Side-chain replacements in a minibinder against RNA polymerase subunit Rpo11

The starting design is a 71-residue helical minibinder that lays its second helix across strands and helices of Rpo11, a subunit of DNA-directed RNA polymerase from Euryarchaeota. Every structure and effect described here is a computed prediction, not a measurement.

Target sequence: MNITVLELGEDKVRISLAGQGHTFMNALKTEILTDPTVDVANYVIEFQFSDPVLTVTTHNKADPVKPVLDACRRLSGQCEELLSSLEQSAKK

Starting binder: SLRKLKRRIKKIENRLLKLYKKDPGSNRIIILAFMAAILKSDLAMGDVSEKTAKKEVKDIEKDTDEIEANN

Along binder helix 2, N27, I30, I31 and M35 meet the target's strands, F34 sits between strands and helix, and I38 and M45 reach target F24. Binder helix 1 runs beside target D63 and R73, while helix 3 touches the target's N-terminus. In what follows, replacements are always in the binder, and target residues are marked as such.

1. The first round is P24F/L39S. Loop residue P24 only grazes target L8, and L39 in helix 2 has little contact with target M1. The modelled interface deteriorates sharply, so the starting design stays. The variant cannot be placed reliably on the target. Such faint original contacts do not explain the loss; removing a loop proline or a helical leucine may instead unsettle the binder's own fold.

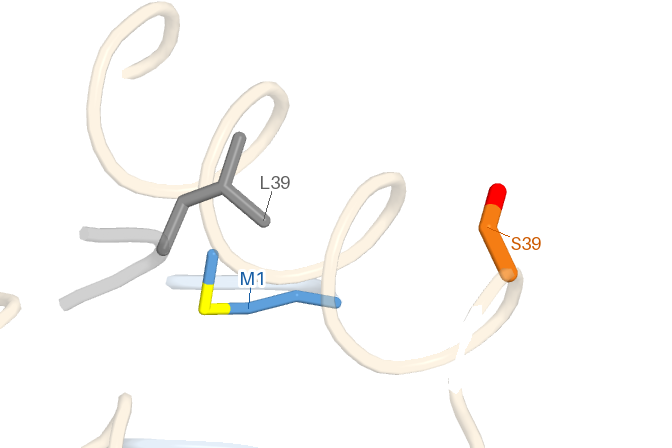
L39S is overlaid on the starting pose near target M1, with the old side chain gray, the new one orange and the target residue blue. Dashes in these pictures mark polar contacts in a single prediction; a bond that most other predictions lack is treated as absent in the text.

2. E56G removes the helix 3 glutamate that hydrogen-bonds to the backbone of target M1. Predicted binding is reduced, and E56 is retained. No dependable bound arrangement emerges. Glycine cannot supply that side-chain bond and also tends to destabilize helices, so either effect could be responsible.

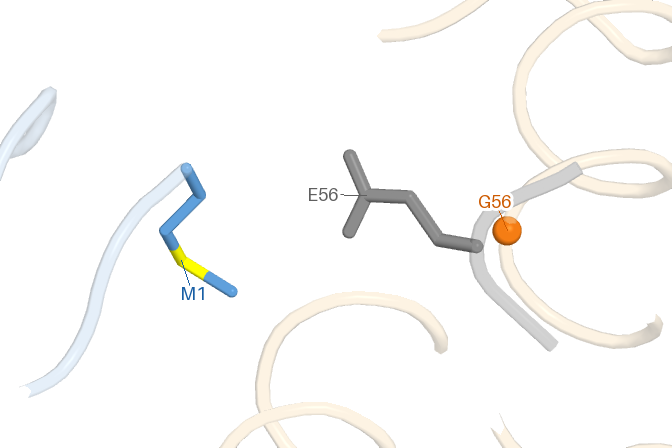
E56G is shown beside target M1.

3. I31A/S41M changes helix 2, where I31 rests on target V5 and S41 hardly reaches target F24, C72, L75 and S76. The calculation favors the pair, which becomes the best design so far. M41 packs against target F24, C72 and L75, and A31 meets target I3, although binder N14 loses its hydrogen bond to target R73. Methionine plausibly fills a nonpolar hollow that serine leaves open, but its effect is not separated from that of I31A.

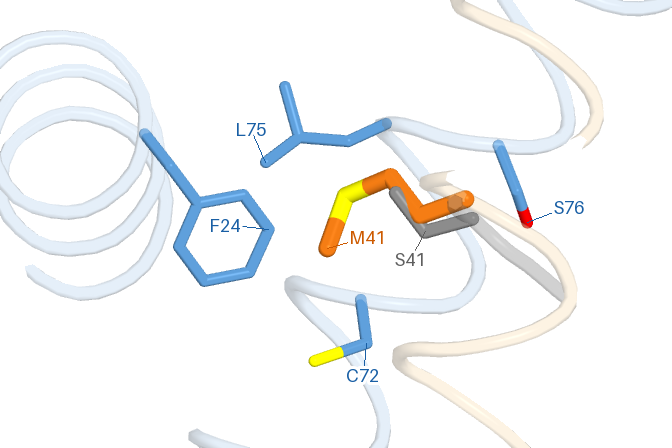
S41M is shown among target F24, C72, L75 and S76.

4. Next comes N27V/I30F, near the start of helix 2. N27 lies against target V5, and I30 against target V5, L8 and V65. Predicted binding is greatly reduced, and neither replacement is kept. The variant's position on the target is too uncertain to give contacts. A rigid ring may be too large for the space at 30, though losing the polar side chain at 27 could also matter.

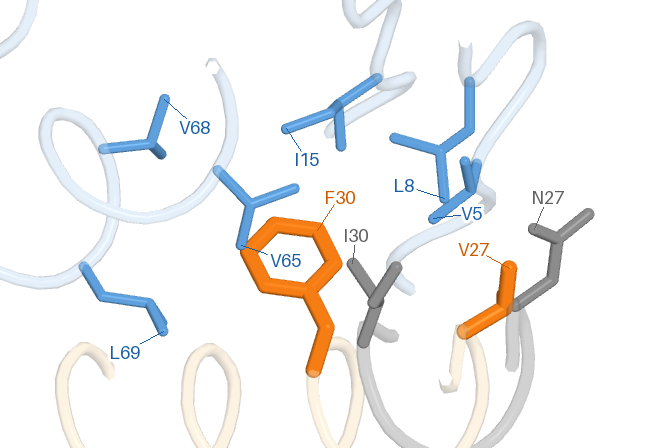
I30F and N27V are drawn with target V5, L8, I15, V65, V68 and L69.

5. A33F/M45F puts aromatic rings on helix 2, where A33 touches target L69 and M45 touches target C79. This variant is disfavored by the calculation and set aside. F33 still meets target L69, but F45 finds no stable partner. Binder I38 also loses target L17, and binder M41 loses target C72, which suggests that the rings disturb how the helix sits.

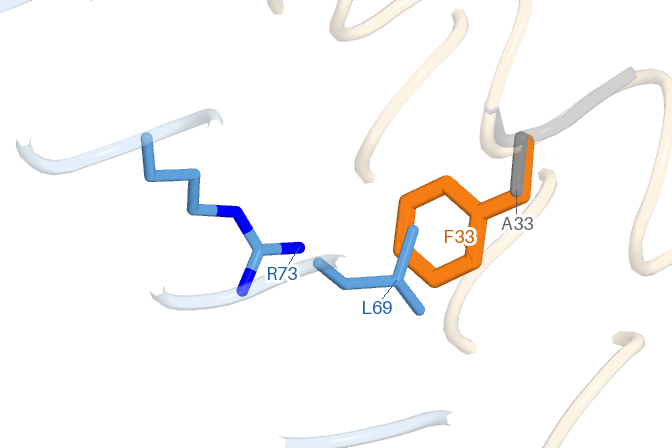
A33F is shown next to target L69 and R73.

6. This round combines F34L/I38H/M45R. F34 contacts target I3, I15, V65, V68 and L69; I38 contacts target M1, L17 and F24; and M45 lies on target C79. The modelled interface deteriorates, leaving the round 3 design in place. L34 keeps the ring's partners except target V65, and R45 still meets target C79. H38 gives up target L17 and hydrogen-bonds to target Q20, while binder D42 loses its own bond to that residue. Polar groups at 38 and 45 may suit this largely nonpolar surface poorly, although no single replacement can be blamed.

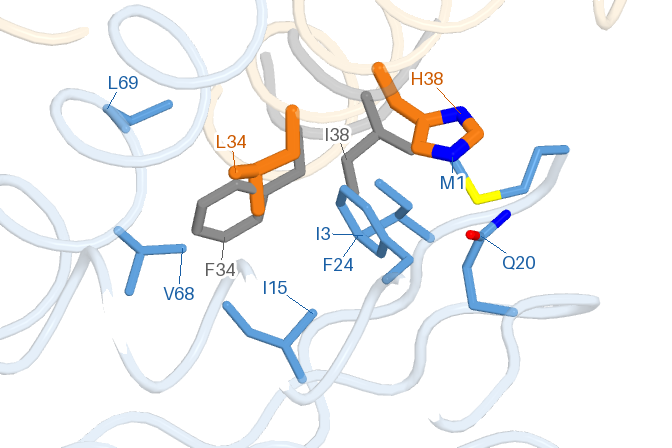
F34L and I38H appear with target M1, I3, I15, Q20, F24, V68 and L69.

7. E13L/N14Y/G25L alters helix 1 and the following loop. E13 forms a salt bridge with target R73, N14 brushes the same arginine, and G25 is just within reach of target L8. Predicted binding is reduced, and the set is dropped. There is no trustworthy bound model to inspect. Losing the charge pair is one possible cause, and another is replacing a loop glycine, which can adopt backbone angles that leucine disfavors.

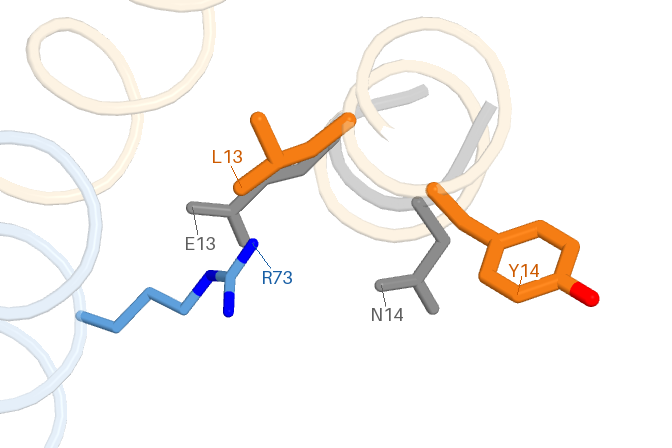
E13L and N14Y are shown beside target R73.

8. In Y20F/M41A, the original tyrosine on helix 1 hydrogen-bonds to target D63 and leans on target V65, while the methionine contacts target F24, C72 and L75. The calculation disfavors the pair, so both residues stay. F20 makes no lasting target contact, and A41 offers only a backbone hydrogen bond to target S76. The missing hydroxyl and the emptied hollow are both reasonable explanations, the latter in agreement with round 3.

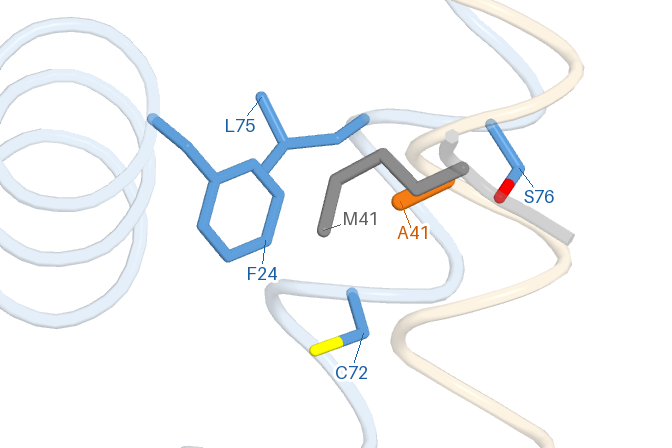
M41A is drawn among target F24, C72, L75 and S76.

9. L17Y/I30L/F34L spans helices 1 and 2. L17 lightly touches target R73, I30 sits on target V5, L8 and V65, and F34 bridges from target I3 and I15 to target V65, V68 and L69. The modelled interface deteriorates, and the round 3 design remains the best so far. Y17 packs against target R73, but L30 loses target L8, and L34 holds only target I3 and I15. Reshaping positions 30 and 34 together, a helical turn apart, may loosen their shared packing, though L17Y could contribute.

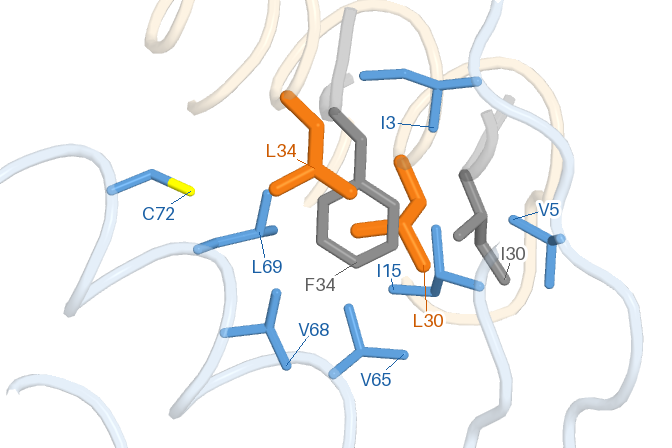
F34L and I30L are shown with target I3, V5, I15, V65, V68, L69 and C72.

10. N27K/F34L/M35Y changes N27, which lies on target V5, M35, which lies on target I3, and the same bridging F34. Predicted binding is improved, and all three replacements carry forward. K27 reaches target L8 as well as V5, L34 contacts target I3, I15, V68 and L69, and Y35 covers target M1. Binder Y20 also gains target L69. Broader coverage by K27 and Y35 may account for the gain. Since F34L also occurs in two disfavored variants, leucine is evidently acceptable here but not shown to help by itself.

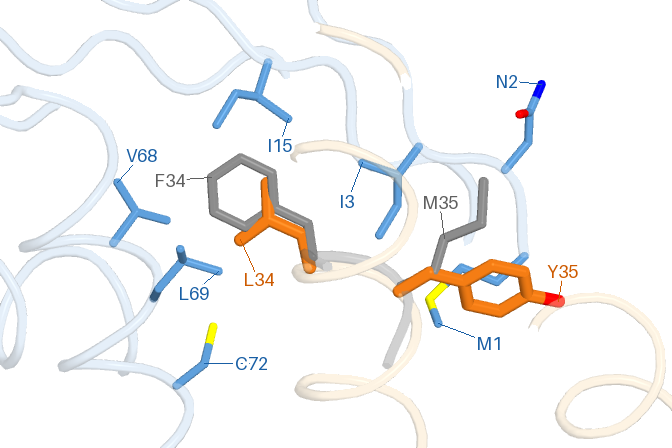
F34L and M35Y appear with target M1, N2, I3, I15, V68, L69 and C72.

11. A37I enlarges a residue in the middle of helix 2 that scarcely contacts target C72. The modelled interface improves greatly, making this the best design so far. I37 packs against target C72 and R73, while binder L17 gains target L69 and binder M41 gains target C79. As a lone replacement, it can take the credit. Isoleucine probably closes a gap against the target helix and lets its neighbors settle closer.

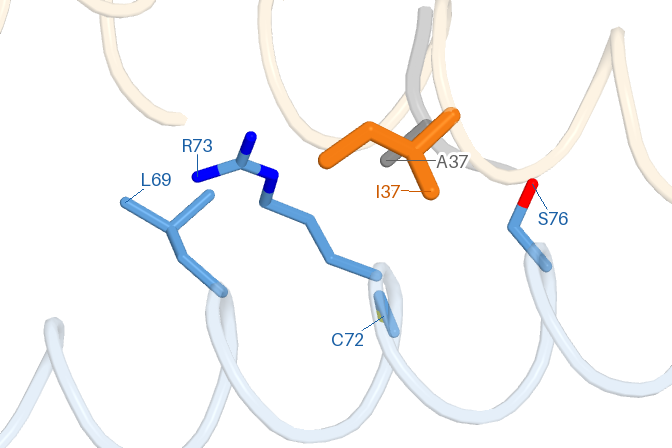
A37I is shown facing target L69, C72, R73 and S76.

12. A44Q replaces an alanine near the end of helix 2 that just skims target C79. Predicted binding is essentially unchanged, so alanine stays. Q44 extends toward target S76, C79, E80 and L83 but touches them only lightly. Extra length with a polar tip seems to add little on this patch.

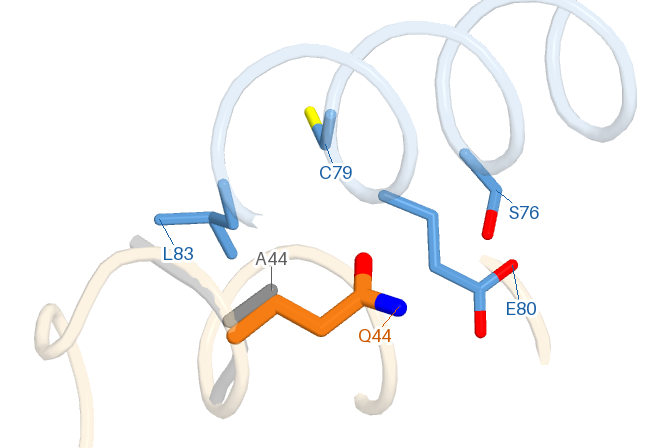
A44Q is drawn with target S76, C79, E80 and L83.

13. Y20R/Y35Q exchanges two tyrosines. Y20 hydrogen-bonds to target D63 and contacts target V65 and L69, and Y35 rests on target M1. The calculation has no clear preference, and the round 11 design is retained. R20 forms a salt bridge with target D63 and keeps target V65, while Q35 meets target I3. These may be roughly equivalent interactions, or a gain at one position may mask a loss at the other.

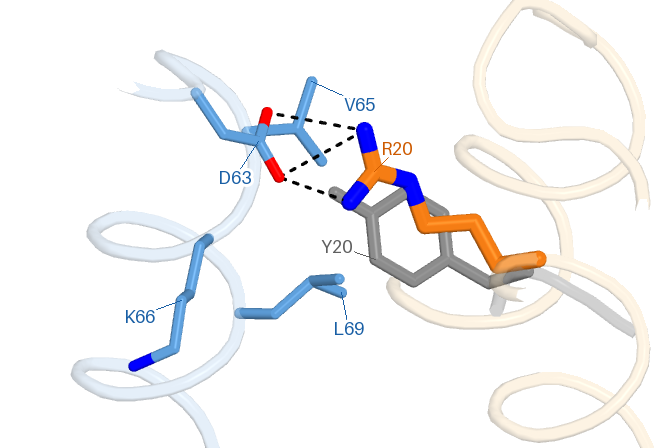
Y20R is shown near target D63, V65, K66 and L69.

14. For M41I/A44M, the existing M41 contacts target F24, C72, L75, S76 and C79, whereas A44 only grazes target C79. Predicted binding is improved, and both replacements are kept. I41 holds target F24, L75 and S76, and M44 lies along target S76, C79, E80 and L83. Binder I38 gains target C72, and binder D42 hydrogen-bonds to target Q20. Methionine's nonpolar chain seems to settle where glutamine does not, although the change at 41 may share the credit.

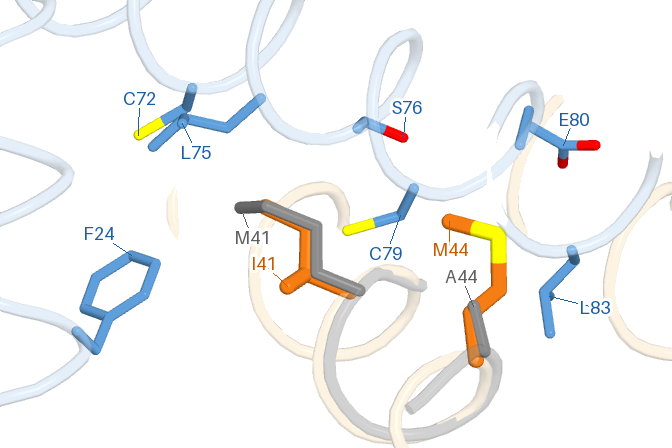
M41I and A44M appear with target F24, C72, L75, S76, C79, E80 and L83.

15. K27R/I37L replaces the lysine on target V5 and L8 and the isoleucine on target C72 and R73. The modelled interface fares about the same, and the pair is not adopted. R27 adds hydrogen bonds to the backbone of target V5 and L6, and L37 adds contact with target L69. Meanwhile, binder E13 loses its salt bridge to target R73 and binder L34 loses target V68, so gains and losses may cancel.

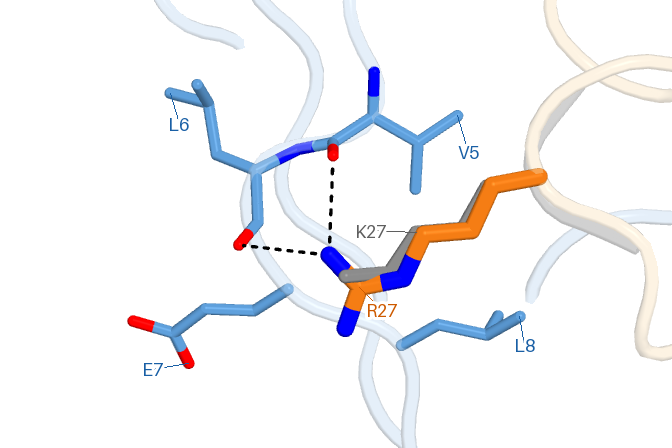
K27R is shown alongside target V5, L6, E7 and L8.

16. D42S replaces the helix 2 aspartate that hydrogen-bonds to target Q20. Predicted binding is about unchanged, and D42 stays. Serine makes only slight contact with target Q20, which suggests that the bond is worth little, perhaps because water competes for both partners.

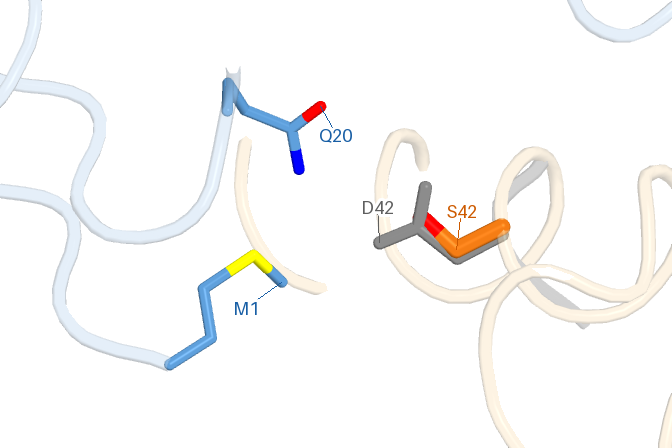
D42S is drawn with target M1 and Q20.

The best design overall comes from round 14 and is strongly favored by the calculation over the start. Its net replacements are N27K/I31A/F34L/M35Y/A37I/S41I/A44M.

Final binder: SLRKLKRRIKKIENRLLKLYKKDPGSKRIIALALYAIILKIDLMMGDVSEKTAKKEVKDIEKDTDEIEANN

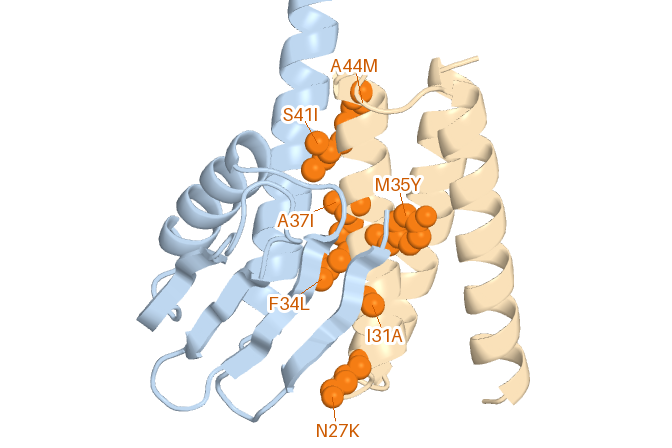
The final complex is shown with the target pale blue, the binder pale orange and the side chains that differ from the start as orange spheres.

Against this target, the predictions favor a continuous nonpolar face on binder helix 2. I30 and L34 sit between the target's strands and helix, I38 and a methionine or isoleucine at 41 cover target F24, and methionines at 44 and 45 meet target C79. The clearest single gain is isoleucine in place of alanine at 37, against target C72 and R73, where leucine also appears tolerated. Around this face, the favored designs keep E13 near target R73, a hydrogen-bond donor at 20 for target D63, and E56, which starts out bonded to the target's N-terminal backbone. A long basic side chain fits at 27, while 35 and 42 seem permissive.

The predictions argue against glycine at 56. Less certainly, because these come in combination, they also disfavor phenylalanine at 20, 30, 33 or 45, polar replacements at 38, 39 or 45, alanine at 41, hydrophobic replacements at 13 and 14, and bulky residues at loop positions 24 and 25.